# Side-chain edits to a minibinder for a Flavobacterium LTXXQ motif protein

The starting design was a 63-residue minibinder that lay with two helices against a helical surface of an LTXXQ motif family protein from Flavobacterium. All structures and outcomes here come from a structure prediction model and may differ from real binding.

Target sequence, possibly a single domain: MKNFKLAFIITFLFALNSNKAVAQDNNKKEEMIEQMKIAKERLSLSEQQEFTFREITKRHATKLKEIKNSDDSKRDKFKKLKEIKETKDTEMKSFLSVEQYNIYLQMQEERKAQIKDKKRD

Starting binder: SNDDDEVLAAQFSDFIKELDRLERKLARLRAQYAKEGSEETRQQIEGTELHIELVKEFAAIPI

The predicted pose of the binder on its target:
Amino acid sequence: MKNFKLAFIITFLFALNSNKAVAQDNNKKEEMIEQMKIAKERLSLSEQQEFTFREITKRHATKLKEIKNSDDSKRDKFKKLKEIKETKDTEMKSFLSVEQYNIYLQMQEERKAQIKDKKRD
Amino acid sequence: SNDDDEVLAAQFSDFIKELDRLERKLARLRAQYAKEGSEETRQQIEGTELHIELVKEFAAIPI
Repeated sequence: MKNFKLAFIITFLFALNSNKAVAQDNNKKEEMIEQMKIAKERLSLSEQQEFTFREITKRHATKLKEIKNSDDSKRDKFKKLKEIKETKDTEMKSFLSVEQYNIYLQMQEERKAQIKDKKRD
Repeated sequence: SNDDDEVLAAQFSDFIKELDRLERKLARLRAQYAKEGSEETRQQIEGTELHIELVKEFAAIPI
């Protein structure tokens, strides 16, 4: 039975080669959903805090898209990115408890380490 | 510092690349739906719209 299961897996993988892009996007979505769930659980957000958190992230994402679409120089775009990040962090601090905000900052440091690790790879 | 600047630039570059890719995918799917109207294409449009919203939210969350 092992050889038949392996043959089915190999045949199935050949059939999926034409849908490689679809499978990759589905995996990315599932991964992002799980990571967002874990992040929100780590922060222990209340329902009201979760609403505020989502509104802040939507405004931040809108500002990032505006920078992406602007005619600004690369240098000016980067200056705006730093300002937008500072504004986001200040808004987060304004409604999170001290302990929640410390966790938020720790999550940022973990993400930075992941990005630096991937670049060295 | 300089390391923080490099990380921020990398995060933004990833956001730009992924959002551009997904928006182009969405445009192709909408054109296909206009021609065919298939349920499969409609579901792919909805999935791609969700994916775009996840990318936007992910860009704002330190994960």

On the binder's first helix, Phe12 rested among the target's Leu64, Ile67, Lys68 and Leu81, while several acidic residues paired with target lysines. The second helix covered the target's Met32, Ile33 and Met36. Each variant was made from the incumbent, the best design up to that point, and compared with it.

## A9G/D20E/L54A/E57F

The binder's Ala9 grazed target Phe78, and its Asp20 paired with Lys68. Its Leu54 touched target Lys29, Met32, Ile33 and Met36, and its Glu57 met Met36 and formed a salt bridge with Lys40.

The variant was predicted to bind better and became the incumbent. Gly9 and Glu20 kept the old contacts, Ala54 gave up Lys29, and Phe57 lay against target Met36, Ala39, Lys40 and Phe53. An aromatic ring plausibly suits this largely nonpolar patch, although no edit was tested alone.

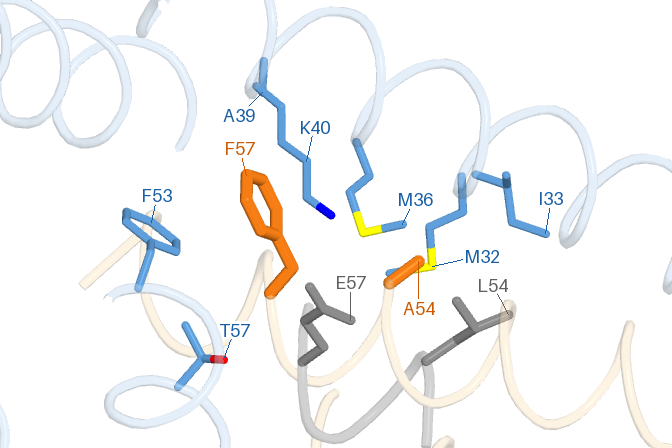
E57F and L54A near target Met32, Ile33, Met36, Ala39, Lys40 and Phe53, with old side chains gray, new ones orange and target residues blue. These views use one predicted model apiece and draw its polar contacts as dashes; some don't hold up in repeat predictions, and the text doesn't count them.

## D5R/V7K/F57Y/A60E

Binder Asp5 touched target Phe78 and paired with Lys82, while Val7 met Lys112, Ile115 and Lys116. Binder Phe57 occupied its nonpolar patch, and Ala60 touched target Thr57, with backbone hydrogen bonds to Lys88 and Tyr104.

Predicted binding was far worse, and the model could not place the binder reliably. New positive charges facing lysines may have been repelled, or glutamate may have crowded position 60, but these effects cannot be separated.

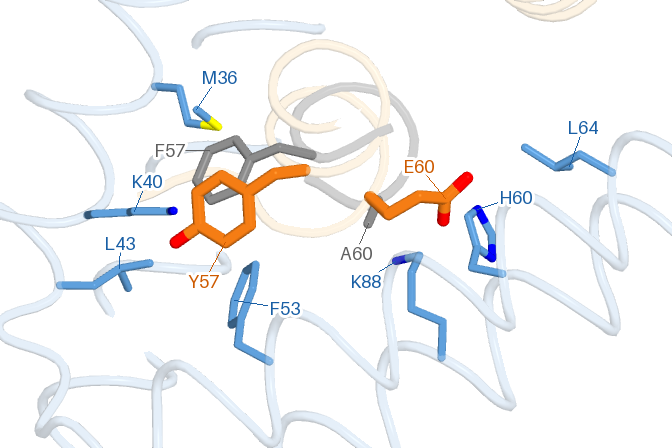
F57Y and A60E laid onto the incumbent's pose, near target Met36, Lys40, Phe53, His60 and Lys88.

## A10L

Binder Ala10 only brushed target Ile115. With leucine there, the design was predicted to bind far worse, and its position on the target was uncertain. So light an original contact does not explain the loss.

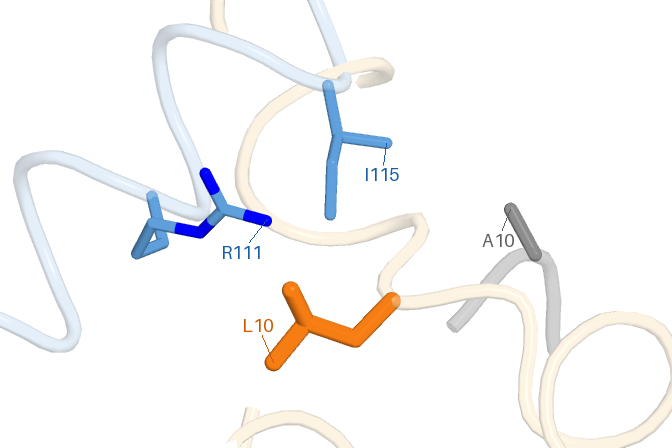
A10L laid onto the incumbent's pose, beside target Arg111 and Ile115.

## K25E

The binder's Lys25 formed a salt bridge with the target's Asp25. Reversing its charge made predicted binding worse. Glu25 found no lasting partner, probably because an acid cannot replace lysine opposite an aspartate.

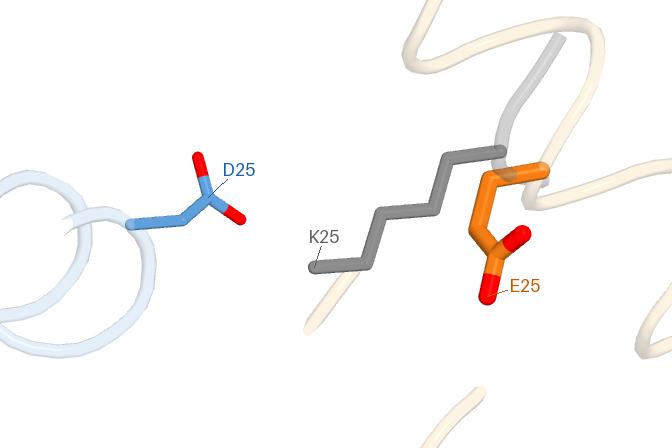
K25E beside target Asp25.

## E18W

Binder Glu18 paired with target Lys28. The tryptophan variant was predicted to bind worse. Its ring lay against Lys28, but the salt bridge was gone, as was the one from binder Lys25 to target Asp25. Nonpolar contact apparently did not compensate for the lost charge pairs.

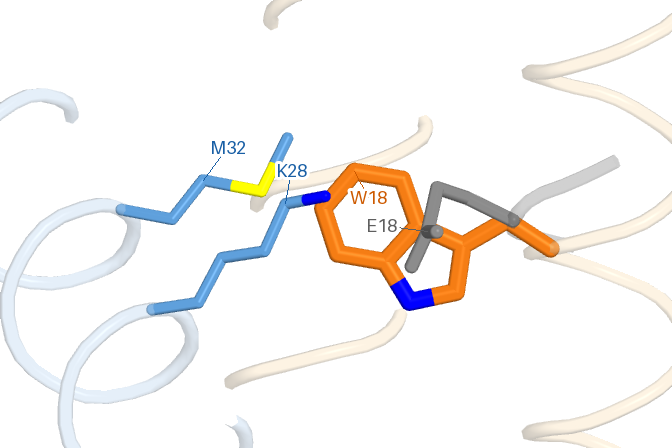
E18W with target Lys28 and Met32.

## P62A

In the incumbent, binder Pro62 rested against target Arg111. Alanine improved predicted binding, and this variant became the incumbent. Ala62 touched the same arginine, so the contacts do not explain the gain. Replacing proline, which has no backbone amide hydrogen, may have let the end of the helix settle more favorably.

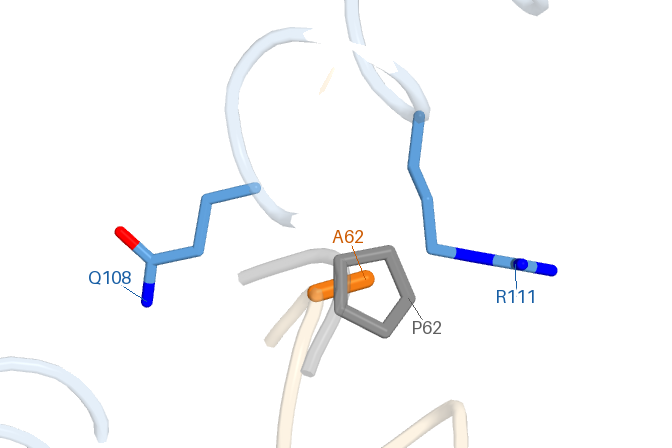
P62A near target Gln108 and Arg111.

## F12M

Binder Phe12 sat among target Leu64, Ile67, Lys68 and Leu81. With methionine, predicted binding was about the same, and the incumbent stayed. Met12 reached all the same residues, suggesting that a flexible hydrophobic chain can stand in for the ring.

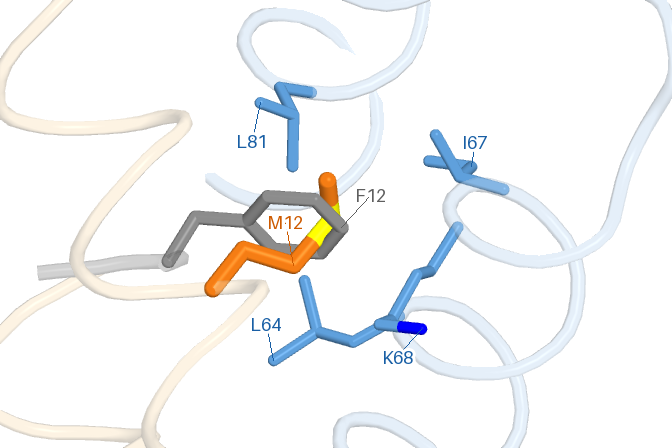
F12M among target Leu64, Ile67, Lys68 and Leu81.

## E18W/R21K/E23D/A54W

The binder's Glu18, Arg21 and Glu23 paired with target Lys28, Asp25 and Lys65, respectively, and its Ala54 touched Met32, Ile33 and Met36.

This combination was predicted to bind worse. Asp23 kept its salt bridge, but Trp18 and Lys21 had no persistent contacts. Trp54 reached the target's Phe12, Met32 and Met36 and hydrogen-bonded to Gln35. Since E18W had been unfavorable alone, the bulk at position 54 need not have been responsible.

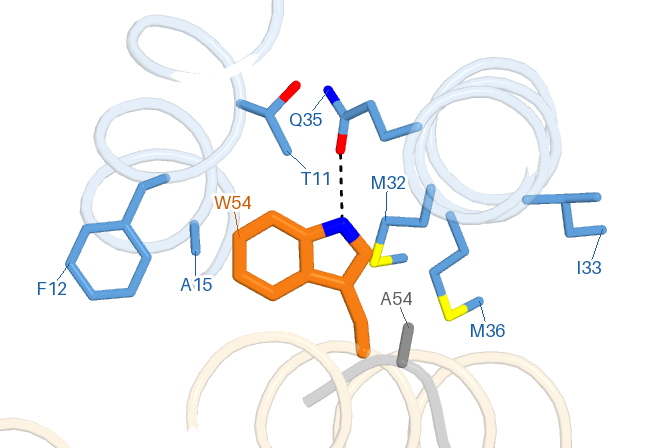
A54W with target Phe12, Met32, Ile33, Gln35 and Met36.

## R21N

Binder Arg21 paired with target Asp25 but also lay near the positive Lys28. Asparagine left predicted binding essentially unchanged and was not adopted. Asn21 made no stable contact, so the lost attraction and the relieved repulsion may have cancelled.

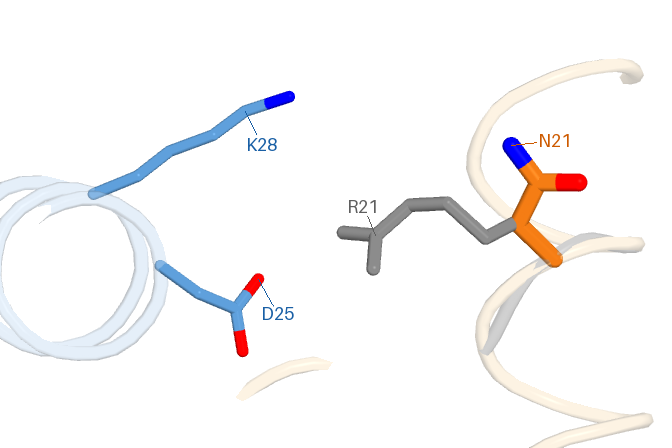
R21N near target Asp25 and Lys28.

## I61M

Binder Ile61 nestled against target Tyr104, Met107 and Gln108, and its backbone hydrogen-bonded to Lys88 and Gln108. The edit led to worse predicted binding. Met61 touched target Phe53, Tyr104 and Met107 but lost both hydrogen bonds, and binder Ala60 lost its bond to Tyr104. The branched isoleucine probably positioned this backbone better.

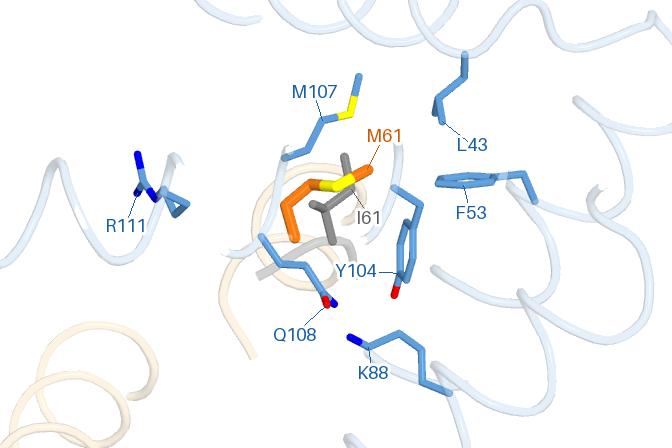
I61M among target Phe53, Lys88, Tyr104, Met107 and Gln108.

## D4E/A10L/E23P/I61M

Binder Asp4 and Glu23 paired with target Lys112 and Lys65. Binder Ala10 skimmed target Ile115, and Ile61 sat against Tyr104, Met107 and Gln108.

The variant was predicted to bind worse. Glu4, Leu10 and Pro23 made no lasting contacts, and Met61 again lacked the backbone bonds. Lost salt bridges and a proline within a helix were both plausible costs. The decline was smaller than with A10L alone, which cautions against reading much into that earlier result.

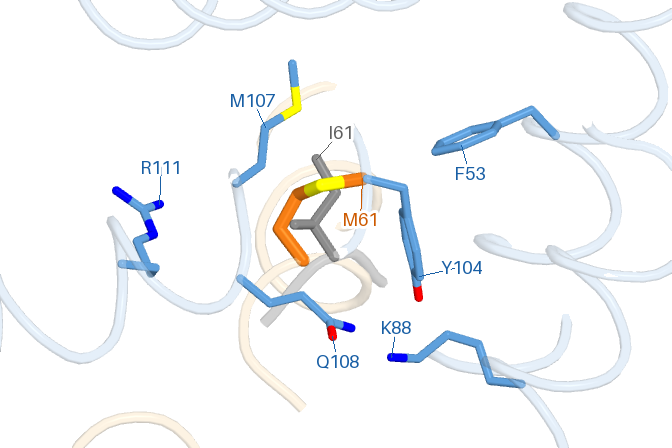
I61M with target Phe53, Lys88, Tyr104, Met107 and Gln108.

## D3S/F12S/E20D/A59K

Binder Asp3 grazed target Lys116, Phe12 filled the site around Leu64 and Leu81, Glu20 paired with Lys68, and Ala59 lightly met His60 and Leu64.

Predicted binding became far worse. Ser3 lost contact, Asp20 switched to target Lys65, and Lys59 leaned on Leu64. Ser12 scarcely reached Leu64 and Leu81. Emptying this hydrophobic site was a likely cause, although the edit was not isolated.

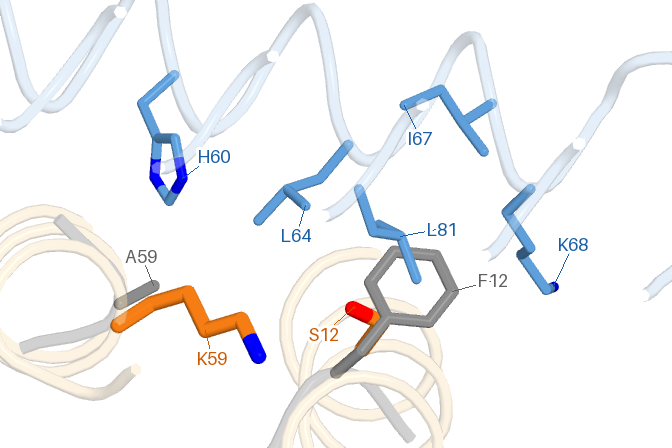
F12S and A59K near target His60, Leu64, Ile67, Lys68 and Leu81.

## A62I

Binder Ala62 touched target Arg111. Isoleucine made no appreciable difference to predicted binding, so alanine remained. Ile62 met the same arginine, consistent with the earlier gain arising from the removal of proline rather than from a smaller side chain.

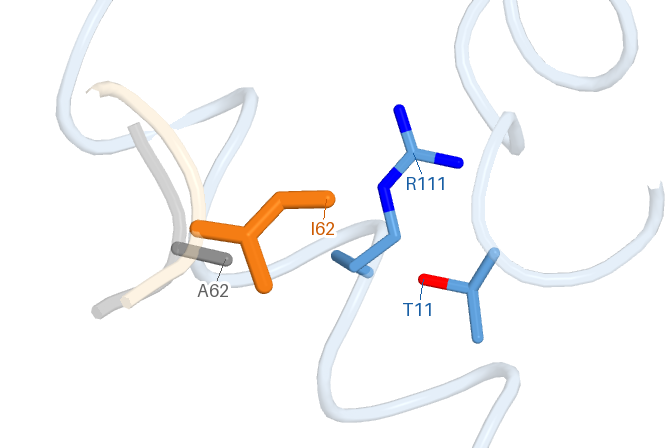
A62I with target Thr11 and Arg111.

## A10L/E23W/A54D/I61L

Binder Ala10 lay at the edge of target Ile115, and Glu23 paired with Lys65. Binder Ala54 faced target Met32, Ile33 and Met36, while Ile61 met Tyr104, Met107 and Gln108.

The design was predicted to bind far worse, with no dependable placement on the target. An aspartate against a nonpolar patch would be costly, but A10L had produced a similar result alone, leaving the cause unresolved.

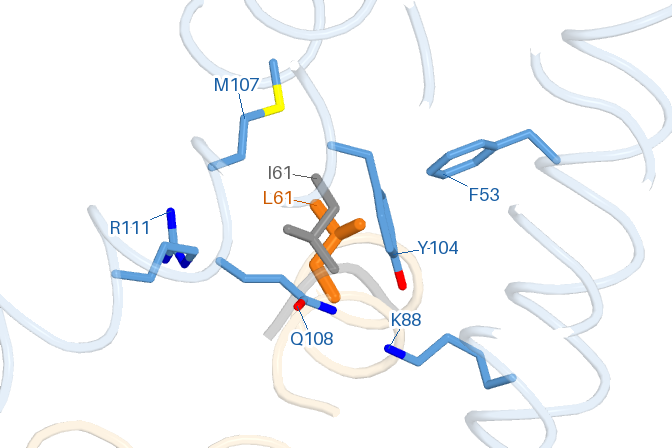
I61L laid onto the incumbent's pose, near target Lys88, Tyr104, Met107 and Gln108.

## E18D

Binder Glu18 formed a salt bridge with target Lys28. The shorter acid was predicted to bind about as well, and the incumbent was retained. Asp18 preserved the bridge. Together with E18W, this suggested that charge mattered more than length here.

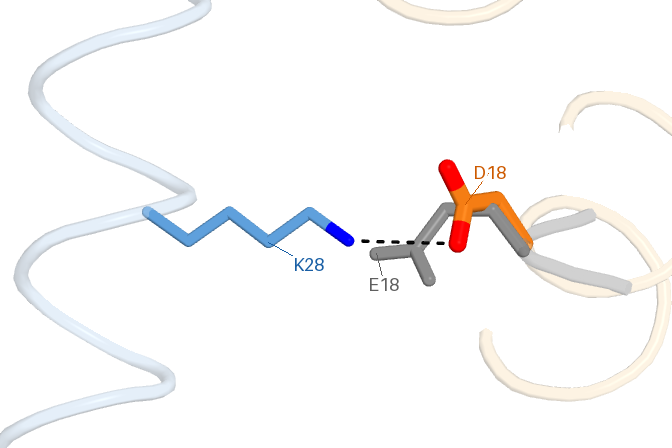
E18D beside target Lys28.

## K56A

Binder Lys56 lay against target Ala61. Trimming it to alanine worsened predicted binding. Ala56 touched target Thr57 instead, while binder Phe15 lost Ala61 and Leu64, and Glu18 lost Lys28. The long side chain may have helped seat both helices.

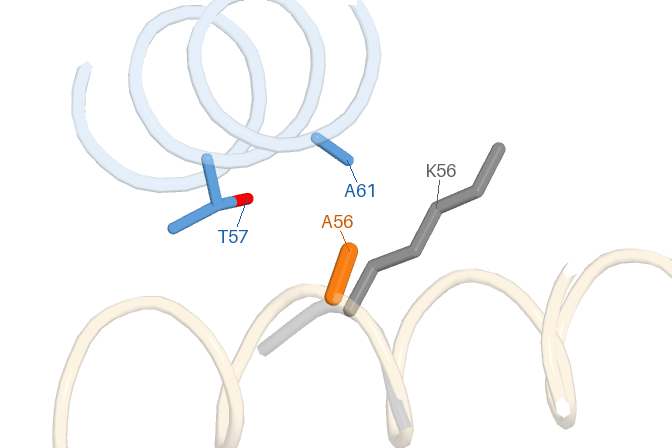
K56A near target Thr57 and Ala61.

## D3S/V55A/A59L/A60N

Binder Asp3 brushed target Lys116, Val55 rested on Met32, and Ala59 grazed His60 and Leu64. Binder Ala60 touched target Thr57 and made backbone bonds to Lys88 and Tyr104.

Together, the edits were predicted to weaken binding. Ser3 hydrogen-bonded to target Lys116, Leu59 met Ala61 and Leu64, and Asn60 reached Phe53 while still bonding to Lys88 and Tyr104. However, Ala55 nearly lost Met32, and binder Phe15 lost Ala61 and Leu64. The new contacts may have displaced more useful ones.

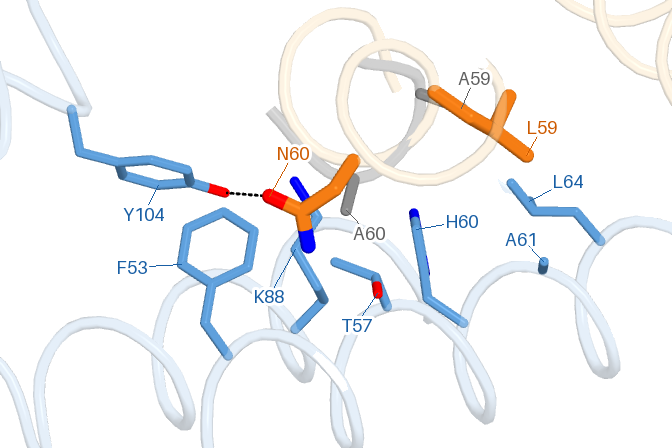
A60N and A59L near target Phe53, Thr57, Ala61, Leu64, Lys88 and Tyr104.

## Q11M/L50E/E53D/F58N

Binder Gln11 touched target Ile115, Leu50 touched Ile33, and Glu53 skirted Met36, Lys40 and Arg54. Binder Phe58 spread across target Met32, Gln35, Met36, Ala39 and Arg111.

Predicted binding stayed roughly level, and the edits were not carried forward. Met11 and Glu50 kept the old partners, Asp53 paired with target Arg54, and Asn58 hydrogen-bonded to Arg111 and the backbone of Met32. These polar interactions may have offset the loss of the ring.

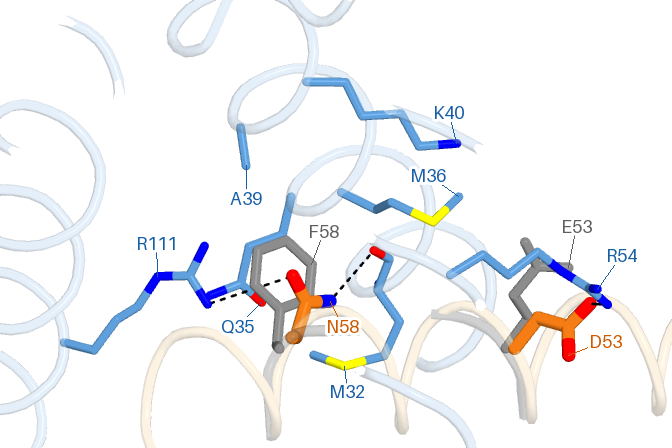
F58N and E53D near target Met32, Gln35, Met36, Arg54 and Arg111.

## The resulting design and what the target favors

The best design carried A9G/D20E/L54A/E57F/P62A. It was predicted to bind far better than the start, and its interface was modelled with confidence.

Final binder: SNDDDEVLGAQFSDFIKELERLERKLARLRAQYAKEGSEETRQQIEGTELHIEAVKFFAAIAI

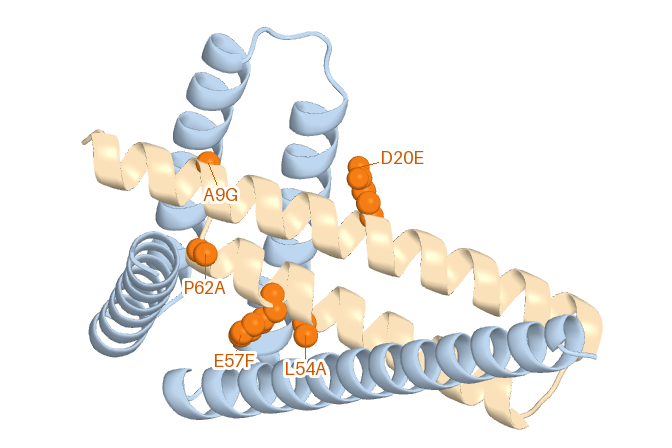
The whole final complex, with the target pale blue, the binder pale orange and side chains that differ from the start as orange spheres.

The predictions favored a large hydrophobic side chain, phenylalanine or methionine, at binder position 12, against target Leu64, Ile67 and Leu81. They also favored covering the target surface from Met32 to Phe53 with binder Ala54, Val55 and Phe57, although these were only tested in combinations. Near the binder's C-terminus, they preferred isoleucine at 61, with its backbone bonds to target Lys88 and Gln108, alanine or isoleucine at 62, and lysine over alanine at 56.

Around these contacts, the predictions favored complementary charges: an acid at binder position 18 for target Lys28, and lysine at 25 for target Asp25. Binder Arg21 was dispensable. They disfavored breaking the pairs at 18 and 25, and placing leucine at 10, methionine at 61 or proline at 62. On weaker evidence from combined edits, they also disfavored serine at 12, an acid at 54, and positive charges at 5 and 7 opposite the target's lysines.